Substitutions in a minibinder against a Bacteroides DUF551 protein

The target was a DUF551 domain-containing protein from Bacteroides cellulosilyticus, possibly just one domain of it: MKQTLEEAKREYIEKHVSRNEYASFGAAFEAGVKWKSEQSPWIKAKDQLPDVDENDISEQSEPVLVILSAKGHYEPEILVYNKYYHVWDTADADDYSCNISDDDLWMPIPKFNN

The starting design was a 73-residue minibinder: DLRRKHRELIALIAETRAGIADSEYMIRRYDRDGVGSGDEARDYARHKRRAAKLRMFLAMDLERLARFDAQLQ

Here is the predicted structure of the unmutated complex.
């Protein structure tokens, strides 16, 4: 039976807050990624890219979680899809962008109050 | 609306040029004064990457602007 995001969030909070008030951002982030992967949520960039606001000249998506195939590791990054430049761009830091590979994986960021 | 997107593109180009100028100013400061700390070394590298990114975006934006200008003639 497939668990909803809200059930998974509630279970995670109850387990970890009661035992560890100092749970790191990294541990919470990894738990969210793991839960979503067990629901088979990762999308290949060759199959689909995030929706963009085509009314805006920027043509950027909302932030999404991305696993870049070129880096060869599983840690996701929070990036935006820019349709016009056809890149993953940084969401928070105005630093770098990278080309989109067909094998990049992405998913929407899980919402805890949906 | 083509005319609205044209105005927005002009504004985006101006913002991109300002970002390039900001990063190139910081690069010149670091070139002149050196980097004194690990934090400054990382900031210097970041501005170099940012300037390169924004120059690539600017080139693409200018090509798009030329297409808008042709369509609005």
């Amino acid at each position: 039976m497939k668990q909803t995001l809200e059930e998974a969030k509630r279970e995670y909070i109850e387990k970890h807050v009661s035992r560890n008030e100092y749970a790191s951002f990294g541990a919470a982030f990894e738990a969210g990624v793991k839960w979503k992967s067990e629901q088979s949520p990762w999308i290949k960039a060759k199959d689909q890219l995030p929706d963009v606001d085509e009314n805006d000249i920027s043509e950027q998506s909302e932030p999404v979680l991305v696993i870049l195939s070129a880096k060869g590791h599983y840690e996701p990054e929070i990036l935006v899809y820019n349709k016009y430049y056809h890149v993953w761009d940084t969401a928070d830091a105005d630093d770098y962008s990278c080309n989109i590979s067909d094998d990049d994986l992405w998913m929407p960021i899980p919402k805890f109050n949906n | 609306d083509l005319r609205r997107k044209h105005r927005e593109l002009i504004a985006l180009i101006a913002e991109t040029r300002a970002g390039i100028a900001d990063s190139e100013y910081m690069i010149r400061r670091y070139d002149r004064d050196g980097v004194g700390s690990g934090d400054e070394a990382r900031d210097y590298a970041r501005h170099k990457r940012r300037a390169a990114k924004l120059r690539m975006f600017l080139a693409m934006d200018l090509e798009r602007l030329a297409r808008f200008d042709a369509q609005l003639q």

The site was rich in acidic residues. One target loop carried Glu54, Asn55, Asp56 and Ile57, and another stretch carried Asp94, Asp95, Tyr96 and Ser97. The target's Tyr84 and Tyr85, with strand residues Val87 and Asp89, supplied more of the surface. The binder's first helix met the Ile57 loop, while its second ran across all three patches.

All structures and binding effects described here were inferred by computation, and none was observed in an experiment. Each candidate was built from the best design so far, called the baseline, and compared with it.

The first candidate was Leu12Ile, at a first-helix leucine that grazed the target's Ile57 and Tyr85. It was a predicted downgrade to binding, and the binder could no longer be placed on the target with confidence. Isoleucine is as large as leucine but branches next to the backbone, which may have suited this helical position less well.

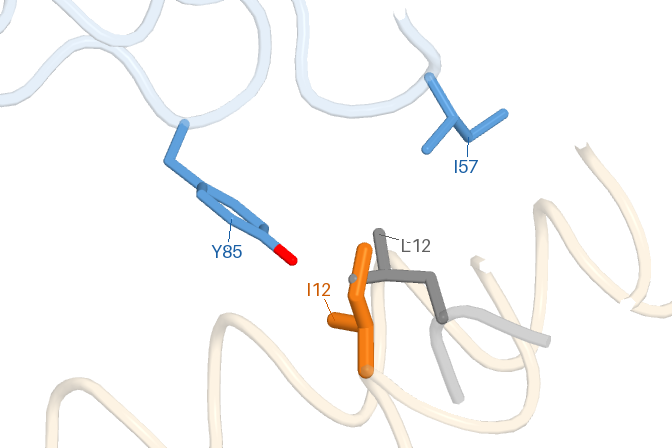
Leu12Ile near target Ile57 and Tyr85, with the old side chain in gray, the new one in orange and target residues in blue. Here and below, any dashes link polar atoms that lie close in one sampled model; the text follows the consensus of the predictions, so the two can differ.

Arg50Ile replaced a second-helix arginine that lay against the target's Asp94 and formed a salt bridge with it. With this substitution, predicted binding weakened. No reliable arrangement of the complex emerged, but a likely cause was the exchange of a complementary charge for a hydrocarbon beside an acidic loop.

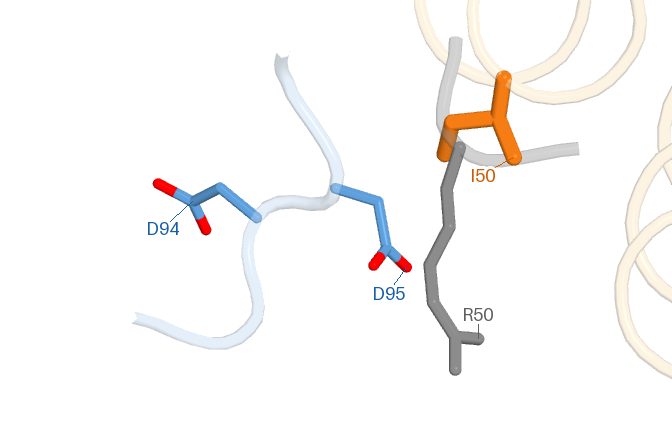
Arg50Ile beside target Asp94 and Asp95.

Met56Phe changed a second-helix residue that only brushed the target's Ser97. Modelled binding with the phenylalanine improved, and this candidate became the baseline. The ring made a similarly faint contact, now with the target's Tyr85. A stiffer side chain may have filled the space better, though so light a touch hardly explained the gain.

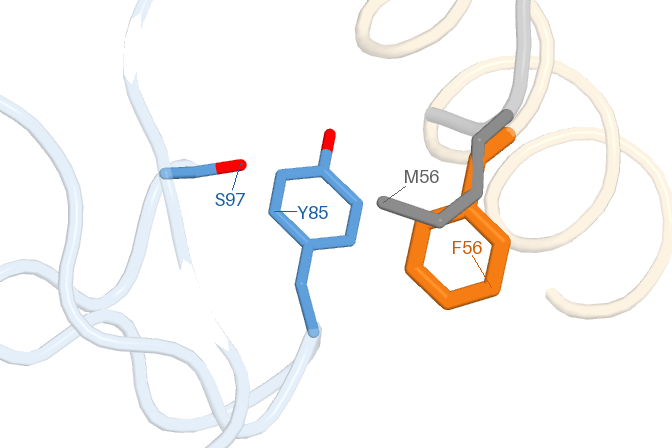
Met56Phe with target Tyr85 and Ser97.

Leu12Tyr returned to the leucine at the fringe of the target's Ile57 and Tyr85. When introduced into this binder, it was predicted to impair binding. The tyrosine rested against target Ile57 and Ser58, while the binder's Arg50 lost a contact it made with target Asp95 in the baseline. Making room for the bulky ring may have shifted the binder at a cost elsewhere.

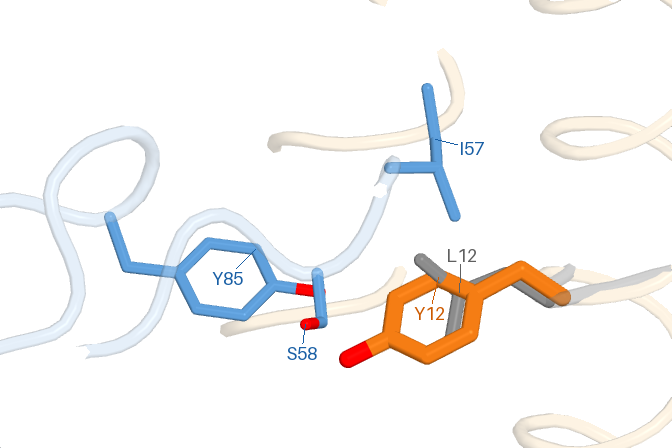
Leu12Tyr with target Ile57, Ser58 and Tyr85.

Arg4His/Lys53Glu altered both helices. Arg4 had hydrogen bonded to the backbone of target Asn55, and Lys53 had formed a salt bridge with target Asp89 while lying along Tyr96 and Ser97. In this mutant, computed binding was greatly diminished, and the binder's placement was uncertain. A glutamate facing Asp89 would be expected to repel it, although the effects of the two substitutions could not be separated.

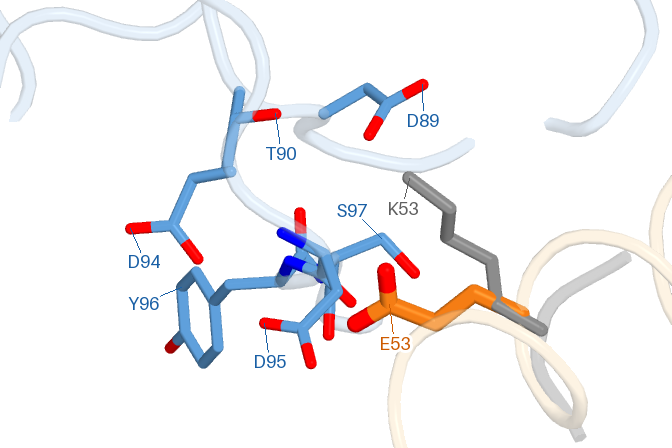
Lys53Glu, overlaid on the earlier design's pose, among target Asp89, Asp94, Tyr96 and Ser97.

Ala45Asn/Lys53Ser combined a change at a second-helix alanine, which had no lasting target contact, with another replacement of the lysine that paired with target Asp89. Predicted binding afterward was far worse than the baseline's, with no dependable model of the complex. Serine is short and neutral, so losing the lysine's reach and charge may have been enough without any repulsion. Asparagine, a poorer helix former than alanine, could also have contributed.

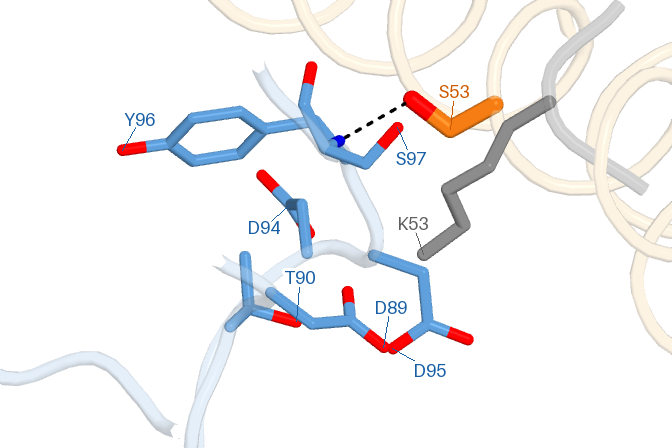
Lys53Ser among target Asp89, Asp94, Tyr96 and Ser97.

Arg49Glu reversed the charge of a second-helix residue that, in this baseline, just reached the target's Asp95. It amounted to a downgrade in modelled binding. The glutamate kept no regular contact with the target. Charges act over a distance, so even a loosely engaged arginine probably suited this acidic loop better than another acid did.

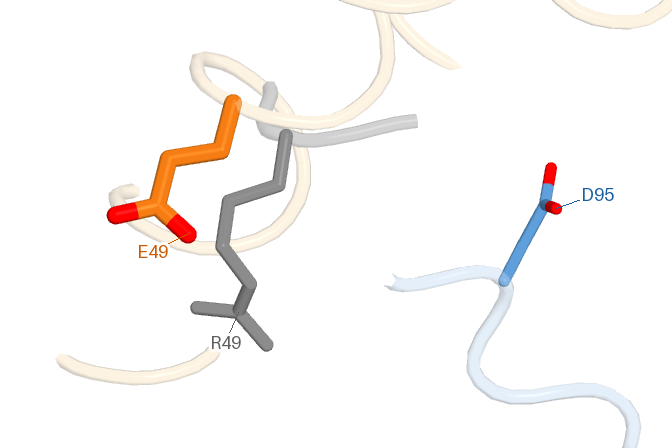
Arg49Glu near target Asp95.

Lys53His/Phe57Met changed two residues one turn apart on the second helix. The lysine had met target Asp89, Tyr96 and Ser97, and the phenylalanine had covered target Tyr85, Val87 and Asp89. With this pair, predicted binding weakened sharply, and no convincing bound position remained. Histidine is shorter than lysine and mostly uncharged, and methionine lacks a flat ring, so either change could have been responsible.

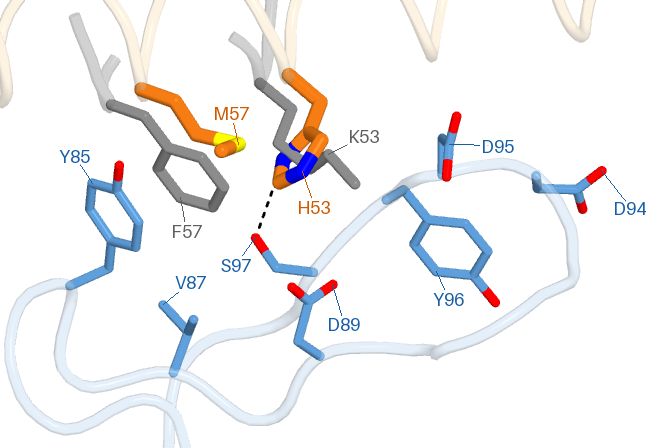
Lys53His/Phe57Met with target Tyr85, Val87, Asp89, Tyr96 and Ser97.

Asp31Glu lengthened an acidic side chain late in the first helix, where it made no sustained target contact. Computed binding with it held about level. The glutamate also stayed clear of the target, as one might expect of a conservative change away from the site, and the baseline kept its aspartate.

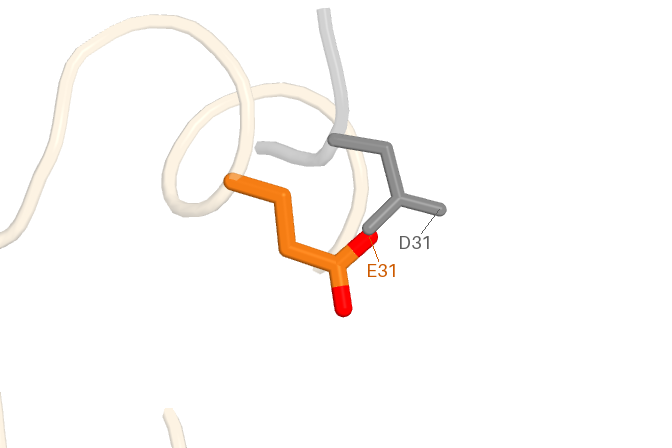
Asp31Glu, with no target residue close enough to draw.

Phe57Leu changed only the ring that sat over the target's Tyr85, Val87 and Asp89. Placed in this binder, it was predicted to impair binding severely, leaving the shape of the complex unresolved. Leucine is hydrophobic too, so the position seemed to need the size or flat face of phenylalanine. That could also have mattered in the earlier candidate with methionine here.

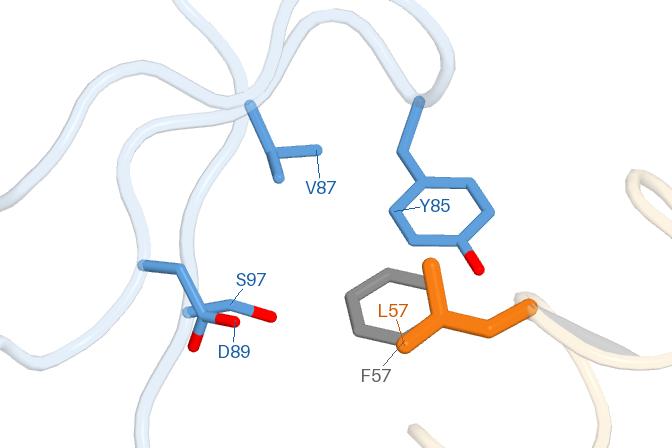
Phe57Leu, overlaid on the earlier design's pose, with target Tyr85, Val87, Asp89 and Ser97.

Lys5Ile replaced a first-helix lysine that hydrogen bonded to the backbone of target Glu54 and leaned on Asn55 and Ile57. The mutant's predicted binding was diminished. Isoleucine only skimmed Ile57, and two other contacts disappeared: the bond from binder Arg4 to target Asn55, and the packing of binder Phe68 against Ile57. The lysine may have helped hold this loop where other binder residues could reach it.

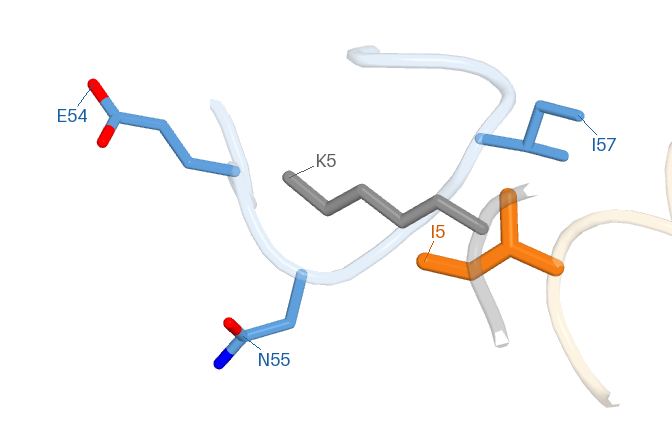
Lys5Ile beside target Glu54, Asn55 and Ile57.

Lys53Pro was a single substitution of the lysine that bridged to target Asp89 and touched Tyr96 and Ser97. Binding after it was computed to be far worse than the baseline's, and the binder had no trustworthy placement. Proline removes the charge and also tends to break helices, so the damage could have come from the side chain, the backbone or both.

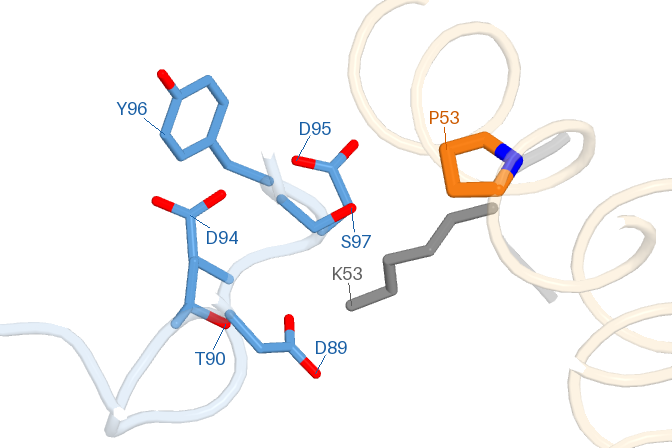
Lys53Pro, overlaid on the earlier design's pose, among target Asp89, Asp94, Tyr96 and Ser97.

Leu12Met again replaced the leucine that lightly met target Ile57 and Tyr85. It proved roughly neutral for predicted binding and was not carried forward. Methionine settled against target Ile57 and Ser58. Elsewhere, binder Arg49 gained a hydrogen bond to the backbone of target Asp95, and binder Arg50 traded its contact with Asp95 for a salt bridge to Asp94. A flexible, unbranched chain apparently fitted better than isoleucine or tyrosine, yet the added contacts brought no clear benefit.

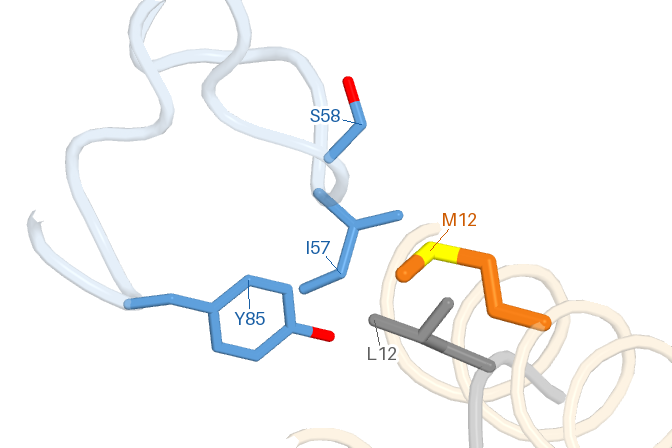
Leu12Met with target Ile57, Ser58 and Tyr85.

Asp61Leu replaced a second-helix aspartate that both touched the target's Tyr85 and hydrogen bonded to it. With leucine there, modelled binding weakened greatly, and the complex could not be predicted reliably. A leucine side chain cannot accept a hydrogen bond, so it probably left the tyrosine's hydroxyl without a partner. Even on this acidic target, an acid seemed useful in the proper place.

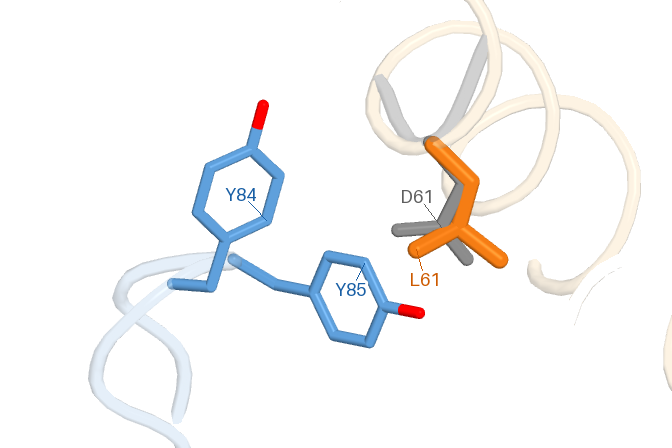
Asp61Leu, overlaid on the earlier design's pose, beside target Tyr84 and Tyr85.

Arg64Trp changed a second-helix arginine that lay against target Ile57 and Tyr84 and hydrogen bonded to the Ile57 backbone. Predicted binding with tryptophan worsened by a wide margin, and no clear docking position was found. The broad, rigid ring probably could not reproduce arginine's combination of a slender stem for packing and a polar tip that reached the backbone.

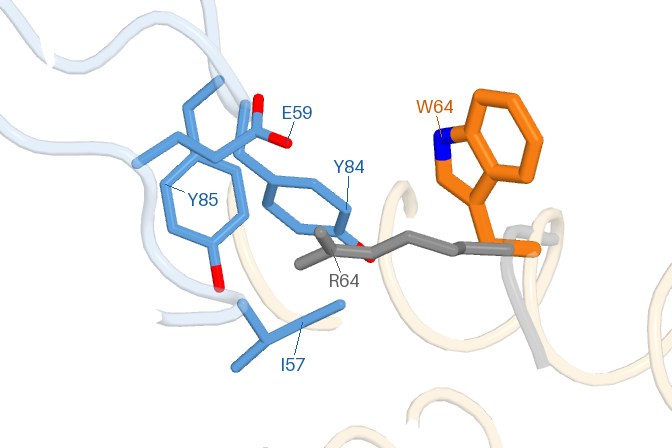
Arg64Trp with target Ile57, Glu59, Tyr84 and Tyr85.

Val35Pro/Arg42Ala altered the binder's connecting loop and the early part of its second helix, at two residues without persistent target contacts. Introduced together, they were predicted to improve binding, and both joined Met56Phe in the baseline. Neither new residue engaged the target. However, binder Arg50 exchanged its contact with target Asp95 for a salt bridge to Asp94, and binder Phe57 now reached target Ser97. Proline can stiffen a loop and alanine favors a helix, so the effect may have come through the binder's shape, with neither substitution's share known.

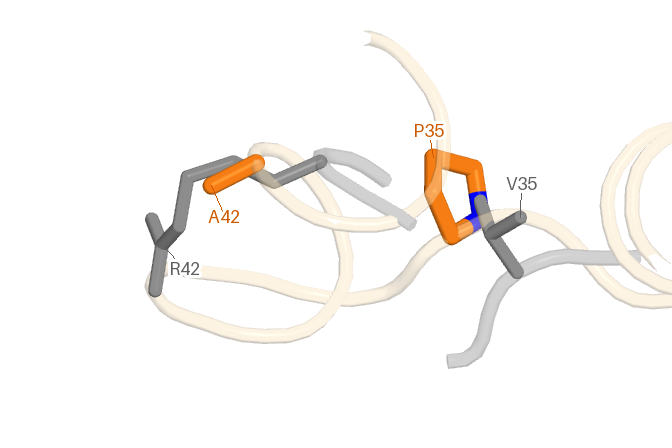
Val35Pro/Arg42Ala, with no target residue near enough to show.

Arg4Gln/Glu8Arg changed two neighbors on the first helix. Arg4 had bonded to the backbone of target Asn55, while Glu8 had rested on target Ile57, close to the like charge of Asp56. For this mutant, computed binding was reduced. Arg8 formed a salt bridge with Asp56 and still touched Ile57, but Gln4 held no contact. Losing the backbone bond may have outweighed the better charge match, though neither substitution was tried alone.

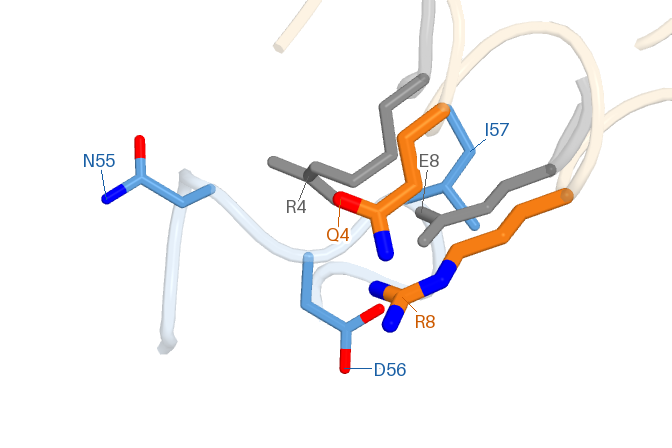
Arg4Gln/Glu8Arg beside target Asn55, Asp56 and Ile57.

Phe68Val shrank a residue near the end of the second helix that pressed against target Ile57. The predictions marked it as a large downgrade to binding. Valine lost that contact, and binder Lys5 stopped leaning on target Asn55. As with Lys5Ile, one change disturbed another contact on the same loop, suggesting that the binder residues around Ile57 supported one another.

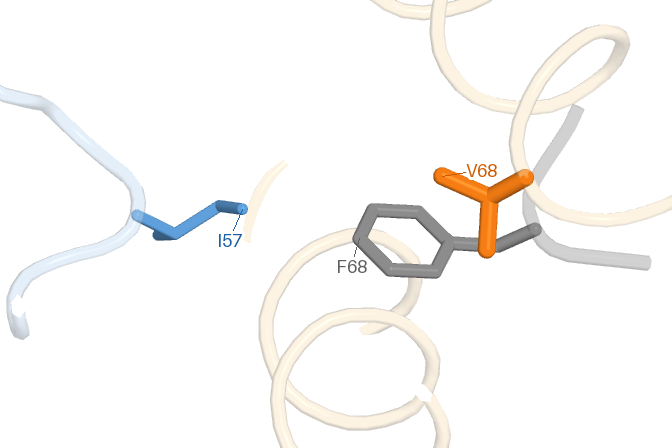
Phe68Val near target Ile57.

Ala51Leu enlarged a second-helix residue that had no consistent contact with the target. With it, predicted binding improved greatly, and it was kept. The leucine did not engage the target either, so the contacts offered no explanation. It may have improved packing within the binder and steadied the helix that presented Arg50 and Lys53.

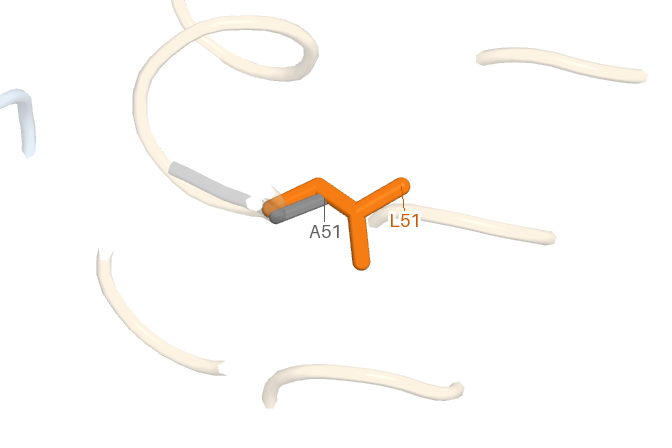
Ala51Leu, with no target residue close enough to appear.

The best design overall carried Val35Pro/Arg42Ala/Ala51Leu/Met56Phe, had a confidently modelled interface, and was predicted to bind far better than the start: DLRRKHRELIALIAETRAGIADSEYMIRRYDRDGPGSGDEAADYARHKRRLAKLRFFLAMDLERLARFDAQLQ

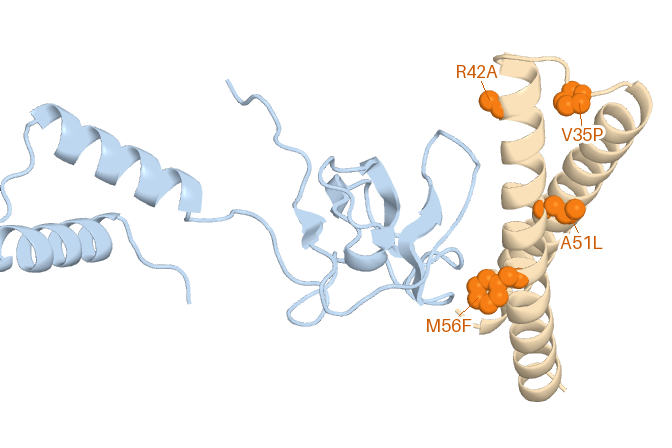
The whole final complex, with the target in pale blue, the binder in pale orange and the side chains that differ from the start as orange spheres.

Taken together, the predictions favored long, positive side chains facing the target's Asp89, Asp94 and Asp95. Binder Arg49, Arg50 and Lys53 filled that role, joined in the final model by Arg46. Over target Tyr85 and Val87 they favored an aromatic ring at binder position 57, with a hydrogen bond acceptor such as Asp61 for the tyrosine. Around the target's Ile57 loop they favored a large hydrophobic residue at binder position 68 and long donors able to reach the backbone, namely Lys5, Arg64 and probably Arg4.

The predictions argued against shrinking those rings, replacing those polar contacts with hydrophobic side chains, pointing acids at the aspartate cluster, or putting proline in the contact helix. Binder position 12 tolerated leucine or methionine better than isoleucine or tyrosine. The computed gains all came from leaving the main contact residues in place and changing positions at the edge of the interface or away from it.